Designing a minibinder for a tetratricopeptide repeat protein

A helical protein surface that mixes oily side chains with charged and polar ones poses a chemical problem: a binder must fit its shape while compensating for the water it strips from polar groups. The target here is such a surface, on a tetratricopeptide repeat-containing protein from Salinibacillus kushneri, and the binder is a 66-residue miniprotein.

Target sequence, possibly one domain of the protein: MYALSFLGTFCLSLGQLDESISNYSRVIKLAEETNMLDIKASSLMGKGKVLFKKELYNESLLLTQESYEIFLSIGSDDYHLLLHNIASIKMKIGDIRESLKFFNKCLEYYEKHDMYFNKASLQVMNYTKN

Starting binder sequence: SSSDSDLSDEDRELLAQIAKVFRGLFRFLLAAAKAAGDDRAYRRTKRAFDAFLAHGDPRKFPDFFI

Co-folded model of the target and the binder:
């Protein structure tokens, strides 16, 4: 399963979009059979990105939203990785109001999880104010 | 592609609000990359931010965020 996930990401970095889709689809199927929802959601996110690069925006949105809902359902903080993905796809589809909604959610997430408990977050806060 | 004159007033206002959000997101990502010492992420993000500030149309930048 991890080897197929690696190949999906690696193929995407090489621009081999159809091979990347094939590898992600195999991981999704295996994750479903083994009830590994976190891996399924991560692979749906990866496949959604490849579909976006292929300009298949409606298909990209369906998978990206499923990934988002799975992460929410299992209580994973990784749902935030999908916020600007959904926003970007919504913008391409022409749903500007929904795009704004999800970009705002993304900014709110970063502001709420601003790293005051971390030296890096203090630098981020000062840099953003400037 | 389409000019601002082809957009509804609502869409123009929504895109202006998205542009404001983008400035916040780019600044956050630049600061995070700098704090992490990730020079490649910093340079990629800086190039995108400079291009965005020069042209200002959020519709040309969804690829950066995905």
């Amino acid at each position: 399963m991890y080897a197929l996930s690696f190949l999906g990401t690696f193929c995407l970095s090489l621009g081999q979009l159809d091979e990347s889709i094939s590898n992600y689809s195999r991981v999704i199927k295996l994750a479903e059979e083994t009830n590994m929802l976190d891996i399924k959601a991560s692979s749906l996110m990866g496949k959604g990105k490849v579909l976006f690069k292929k300009e298949l925006y409606n298909e990209s949105l369906l998978l990206t939203q499923e990934s988002y809902e799975i992460f929410l359902s299992i209580g994973s903080d990784d749902y935030h990785l999908l916020l600007h993905n959904i926003a970007s796809i919504k913008m391409k589809i022409g749903d500007i109001r929904e795009s704004l909604k999800f970009f705002n959610k993304c900014l709110e997430y970063y502001e709420k999880h601003d790293m005051y408990f971390n030296k890096a977050s203090l630098q981020v806060m000062n840099y953003t104010k400037n | 592609s389409s000019s601002d004159s082809d957009l509804s007033d609502e869409d123009r206002e929504l895109l202006a609000q998205i542009a404001k959000v983008f400035r916040g997101l780019f600044r956050f990502l630049l600061a995070a990359a700098k704090a992490a010492g990730d020079d490649r992420a910093y340079r990629r993000t800086k190039r995108a931010f400079d291009a965005f500030l020069a042209h200002g149309d959020p519709r040309k930048f969804p690829d950066f965020f995905i």

All structures and outcomes are computed rather than measured, with each edit judged by how a structure prediction model scores the interface. Each design makes one edit to the baseline, the best binder so far.

1. What happens on changing binder leucine 29 to glutamine? Prediction: the design is about level with the baseline by the score. Leu29, in helix 1, has no steady contact with the target, and glutamine only grazes target His84 and Tyr110. The binder shifts, and its Phe65 loses a backbone hydrogen bond to target His84. Leucine stays.

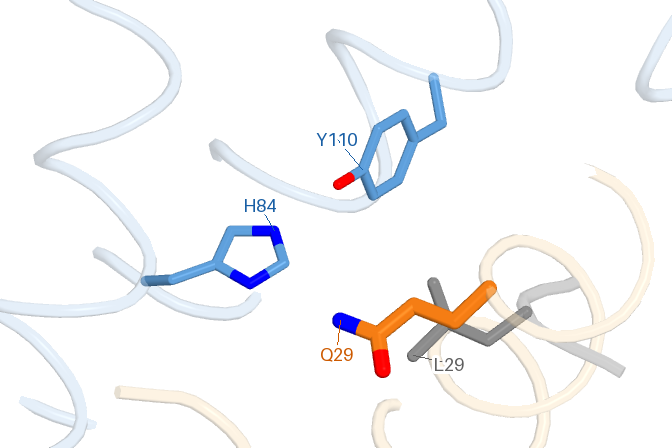
Leucine 29 to glutamine, with the old side chain in gray, the new one in orange, and target His84 and Tyr110 in blue. Here and below, any dashes link polar atoms that lie close in one sampled model; the description keeps to bonds found in a majority of the models.

2. How does the binder fare with phenylalanine 28 to alanine? Prediction: the calculation disfavors the edit. Both side chains rest against target Tyr110 from helix 1, but a methyl group probably covers less of the tyrosine than an aromatic ring does. The baseline keeps Phe28.

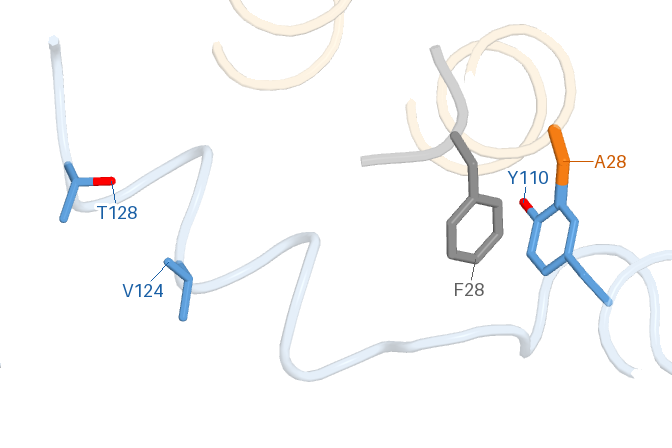
Phenylalanine 28 to alanine, with target Tyr110, Val124 and Thr128.

3. What does isoleucine 66 to phenylalanine do at the binder's last residue? Prediction: the design is inferior by the score. Ile66 sits in a loop against target Phe52, Asn85, Ser88 and Ile89. Phenylalanine keeps these neighbors and reaches target Lys49, but the binder moves, suggesting that the rigid ring is awkward to accommodate. The edit is dropped.

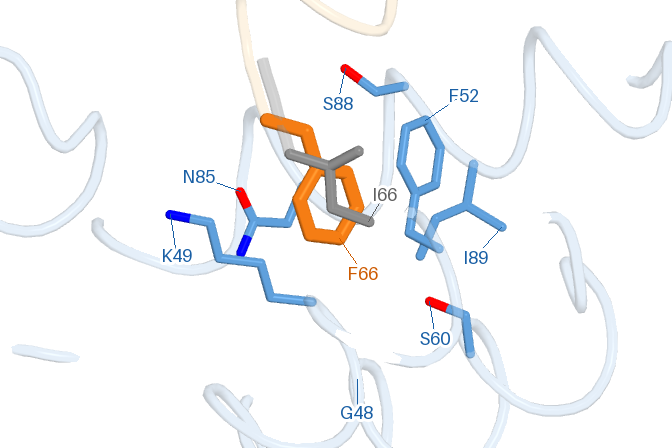
Isoleucine 66 to phenylalanine, among target residues including Lys49, Phe52, Asn85 and Ile89.

4. What follows from phenylalanine 22 to glycine in binder helix 1? Prediction: the calculation strongly disfavors it. Phe22 lies against target Phe103, whereas glycine makes no lasting contact. As the binder shifts, its Asp11 meets target Ile96 and its Phe61 replaces its Phe65 against target Phe103. Target Ser88 loses both its hydrogen bond to the backbone of binder Pro62 and its contact with binder Ile66. Removing the ring probably leaves a cavity, and glycine may also loosen the helix. Phe22 stays.

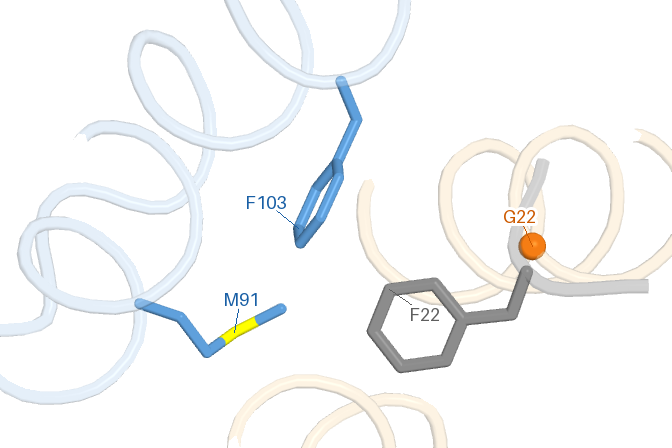
Phenylalanine 22 to glycine, with target Met91 and Phe103.

5. How does leucine 14 to phenylalanine affect the binder? Prediction: the result is far inferior by the score. Leu14, in helix 1, nestles against target Ile96 and Arg97. With phenylalanine, the model cannot place the binder reliably, so there are no new contacts to interpret. Both residues are oily, which suggests that shape matters here. Leucine is retained.

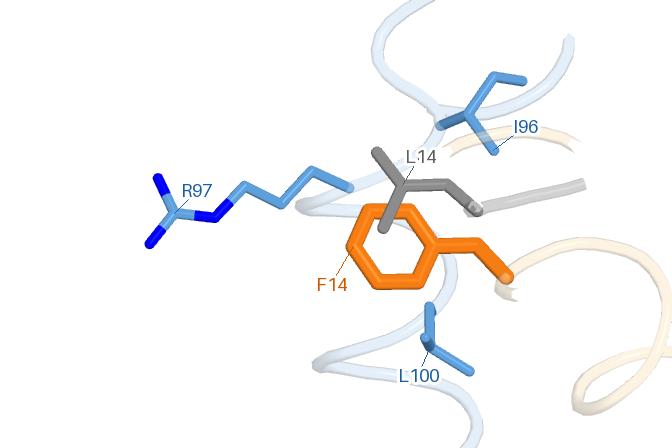
Leucine 14 to phenylalanine, with target Ile96, Arg97 and Leu100.

6. What comes of valine 21 to arginine, further along the same helix? Prediction: this design is strongly disfavored by the calculation. Binder Val21 touches target Phe103 and Leu107, while the arginine variant has no dependable docked position. A long, charged side chain is plausibly a poor match for this nonpolar patch. The baseline stands.

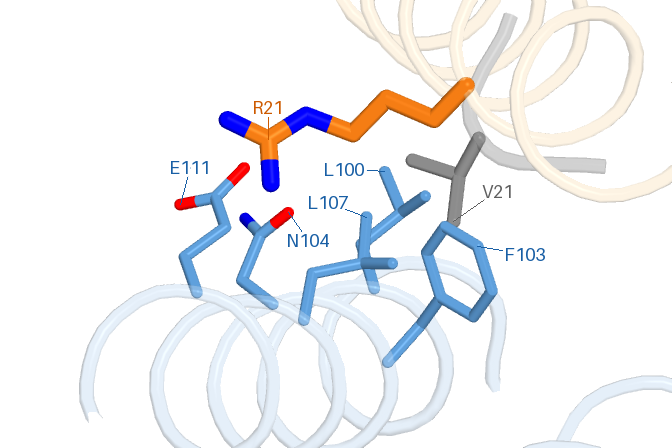
Valine 21 to arginine, with target Leu100, Phe103, Asn104, Leu107 and Glu111.

7. What is the effect of binder isoleucine 18 to tryptophan? Prediction: by the score, it is far inferior to the baseline. Ile18 projects from helix 1 among target Met91, Ser99 and Leu100. With tryptophan, the arrangement of the complex becomes uncertain, perhaps because the double ring is too large for that space. Ile18 remains.

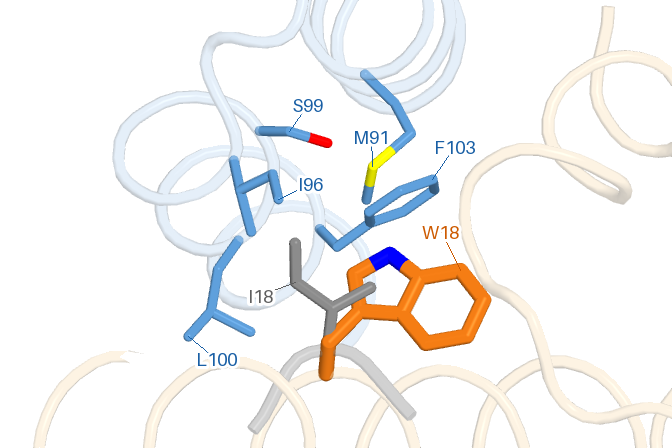
Isoleucine 18 to tryptophan, with target Met91, Ile96, Ser99, Leu100 and Phe103.

8. How does the binder respond to leucine 15 to glutamine? Prediction: the calculation disfavors this by a wide margin. Leu15, in helix 1, leans on target Ile96, but glutamine finds no steady partner. The binder shifts, bringing its Val21 to target Leu100 and its Phe22 to target Met91. Meanwhile binder Gln17, Ile18 and Val21 part from target Leu100, Met91 and Leu107, respectively. Leucine's oily contact seems to help position the helix, and it is kept.

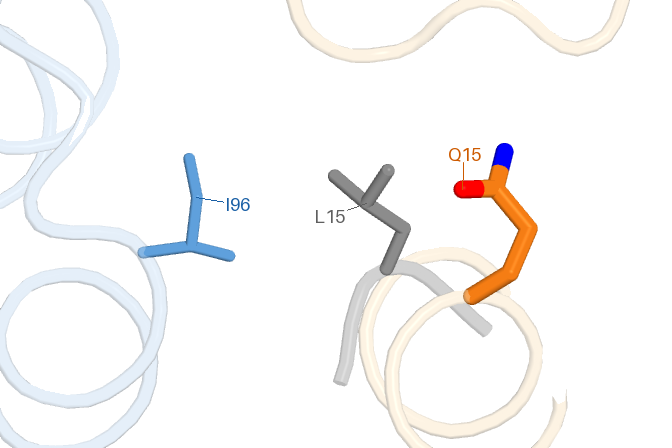
Leucine 15 to glutamine, beside target Ile96.

9. What about binder leucine 14 to glutamine? Prediction: the design is far inferior by the score. Glutamine preserves leucine's contact with target Arg97 but loses target Ile96, and the binder moves. Together with the phenylalanine result, this suggests that the position needs both nonpolar character and a leucine-like shape. Leu14 stays.

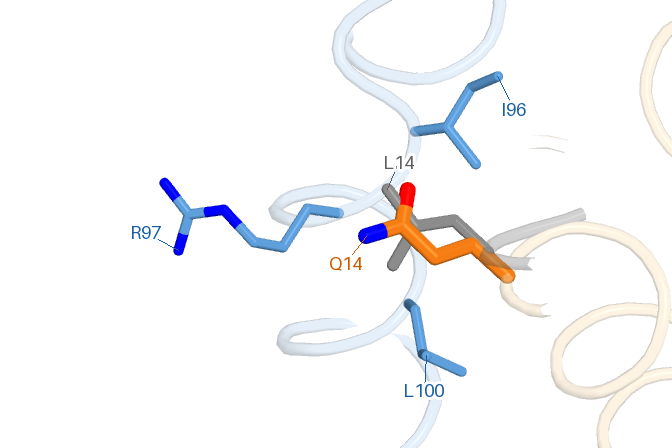
Leucine 14 to glutamine, with target Ile96, Arg97 and Leu100.

10. What does arginine 59 to tyrosine do in binder helix 3? Prediction: the edit is heavily disfavored by the calculation. Arg59 lies against target Met91, and the tyrosine variant cannot be docked with confidence. That original contact alone does not explain so large an effect. Arginine is retained.

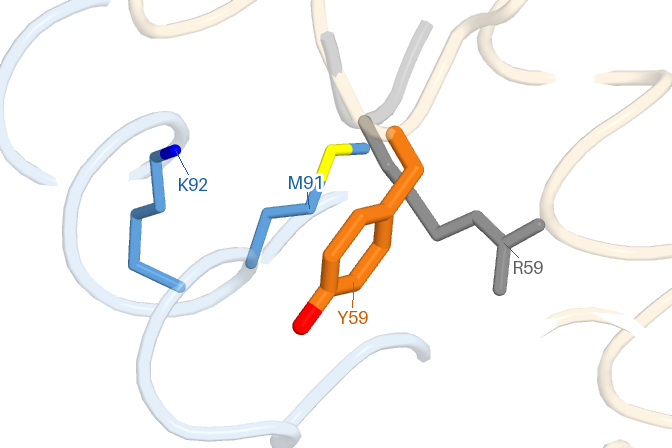
Arginine 59 to tyrosine, with target Met91 and Lys92.

11. How does proline 62 to alanine fare in the same helix? Prediction: the design is superior by the score. Binder Pro62 forms a backbone hydrogen bond to target Ser88 and touches target Ser88, Met91 and Lys92. Alanine keeps all of this except the Lys92 contact, so the contacts do not explain the gain. Relief from proline's backbone constraint may contribute. Ala62 is carried forward in the new baseline.

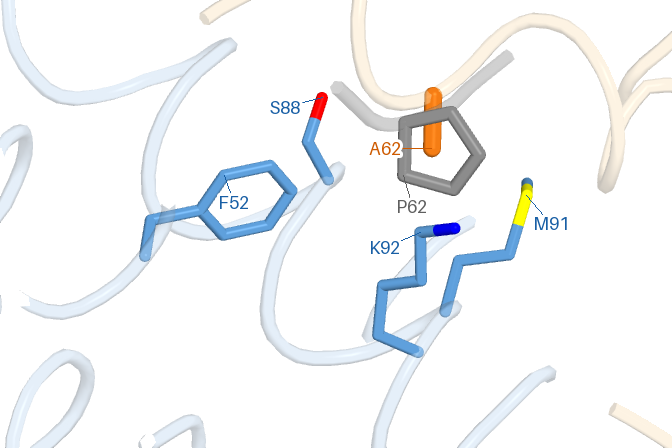
Proline 62 to alanine, with target Phe52, Ser88, Met91 and Lys92.

12. What happens with binder alanine 62 to glutamate? Prediction: the calculation disfavors it against the new baseline. Glutamate keeps the backbone hydrogen bond to target Ser88 and the packing with target Ser88 and Met91. It adds packing and a salt bridge with target Lys92, while binder Ile18 reaches target Phe103. These gains do not account for the result; the cost of partly removing a charge from water may outweigh them. Alanine stays.

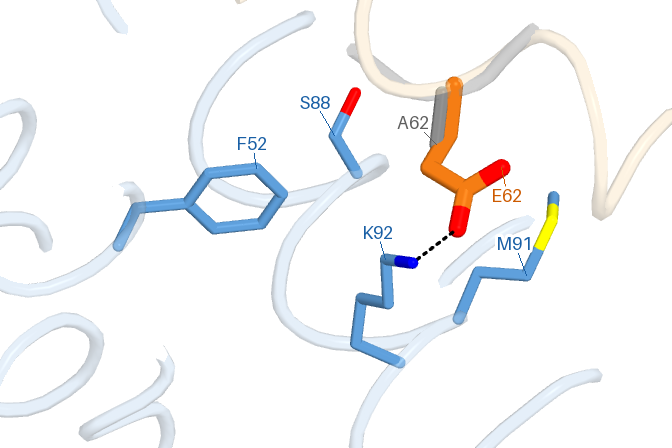
Alanine 62 to glutamate, with target Phe52, Ser88, Met91 and Lys92.

13. How does binder arginine 59 to phenylalanine compare? Prediction: it is far inferior by the score. Phenylalanine retains the contact with target Met91, adds target Ile96 and makes a backbone hydrogen bond to target Lys92, so the contacts leave the loss unexplained. Since both aromatic replacements fare badly, arginine's charge or flexibility may matter. Arg59 remains.

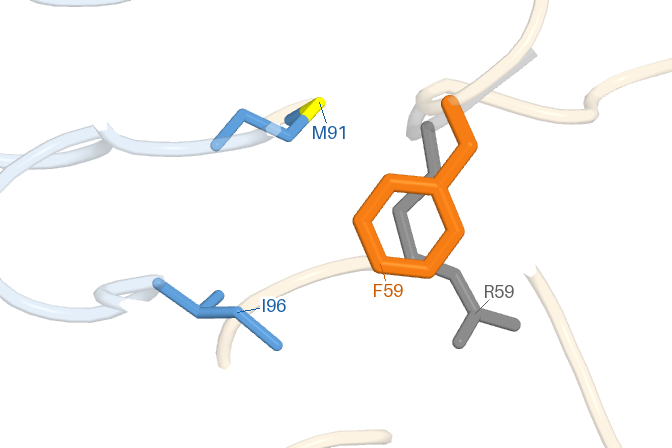
Arginine 59 to phenylalanine, with target Met91 and Ile96.

14. What results from glutamine 17 to glutamate in binder helix 1? Prediction: the calculation has no clear preference. Both residues rest on target Leu100, probably through their similar carbon stems, leaving the tip free to face water. The baseline keeps glutamine.

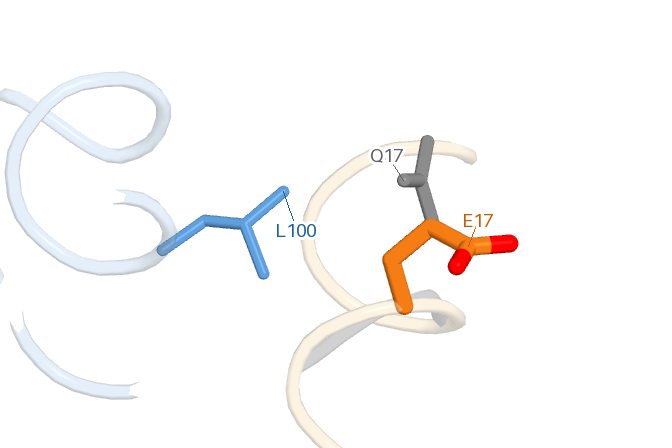
Glutamine 17 to glutamate, beside target Leu100.

15. What is the effect of binder glycine 24 to alanine? Prediction: the score is essentially unchanged. Gly24, in helix 1, only brushes target Leu107, whereas alanine's methyl group settles against it. There appears to be room for a small side chain but little reward for adding one. Glycine stays.

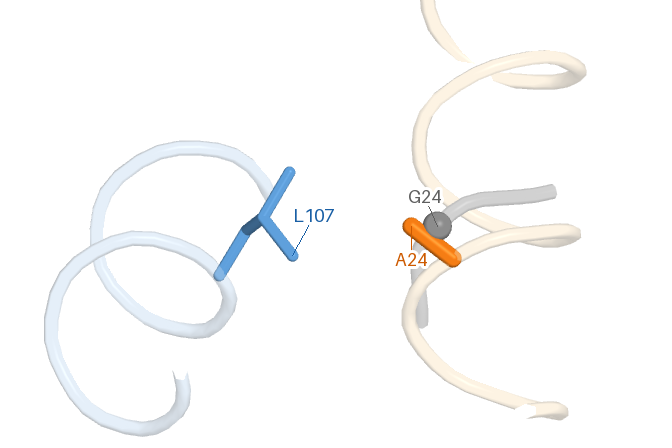
Glycine 24 to alanine, beside target Leu107.

16. How does the binder fare with isoleucine 66 to methionine? Prediction: the calculation favors the edit. Methionine keeps the terminal contacts with target Phe52, Asn85, Ser88 and Ile89 and adds target Lys49, while binder Ala62 now touches target Lys92. Phenylalanine at position 66 reaches the same residues yet is disfavored, so reaching Lys49 is not enough. Methionine's flexible, unbranched chain probably fits the surface more easily. Met66 joins Ala62 in the baseline.

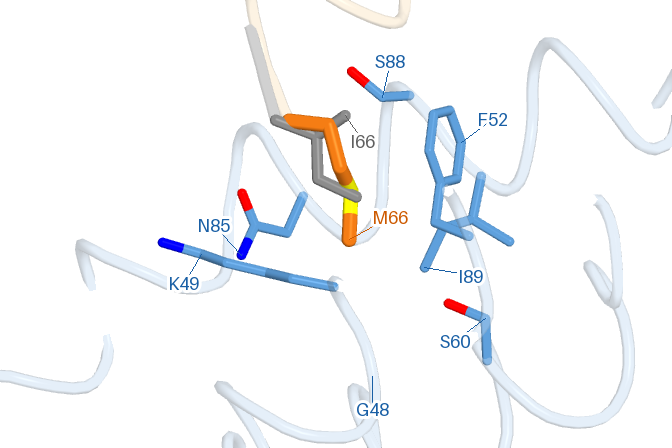
Isoleucine 66 to methionine, among target residues including Lys49, Phe52, Asn85 and Ile89.

17. What comes of binder alanine 62 to valine? Prediction: the design and the baseline are comparable by the score. In this baseline, alanine touches target Ser88 and Lys92 and hydrogen-bonds to that serine through its backbone. Valine keeps these interactions and adds target Met91 and Phe103, and binder Leu15 also meets target Met91. The extra packing brings no clear benefit, so alanine is kept.

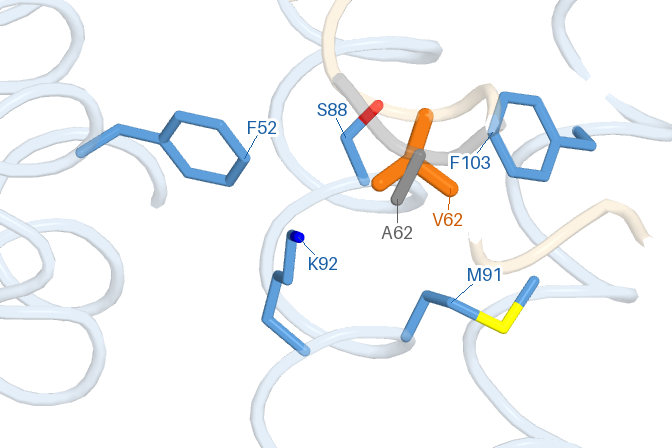
Alanine 62 to valine, with target Phe52, Ser88, Met91, Lys92 and Phe103.

The best design overall is design 16, which carries proline 62 to alanine and isoleucine 66 to methionine. It is far superior to the starting binder by the score, and its interface is predicted with confidence.

Final binder sequence: SSSDSDLSDEDRELLAQIAKVFRGLFRFLLAAAKAAGDDRAYRRTKRAFDAFLAHGDPRKFADFFM

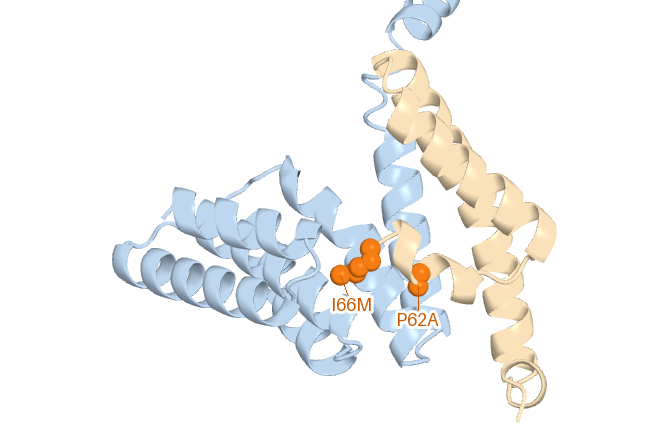
The final complex, with the target in pale blue, the binder in pale orange, and the edited side chains Ala62 and Met66 as orange spheres.

The predictions favor a binder that lays a well-fitted nonpolar helix face along target Ile96, Leu100, Phe103, Leu107 and Tyr110. On the binder, that means leucines at 14 and 15, compact aliphatic residues at 18 and 21, and aromatic rings at 22 and 28. Binder Leu25 also lies on this face, and binder Glu10 forms a salt bridge with target Arg97, though neither is tested by an edit. Binder positions 17, 24 and 29 tolerate the replacements tried.

Near the binder's end, the predictions favor arginine at 59 beside target Met91, a small nonpolar residue such as alanine or valine at 62 with its backbone hydrogen-bonded to target Ser88, and flexible methionine at 66 against target Phe52 and Ile89. They argue against aromatic rings at binder positions 14, 18, 59 and 66, glutamine at 14 or 15, arginine at 21, proline or glutamate at 62, and removal of the rings at 22 or 28. Added contacts, even a salt bridge, do not by themselves improve predicted binding to this target.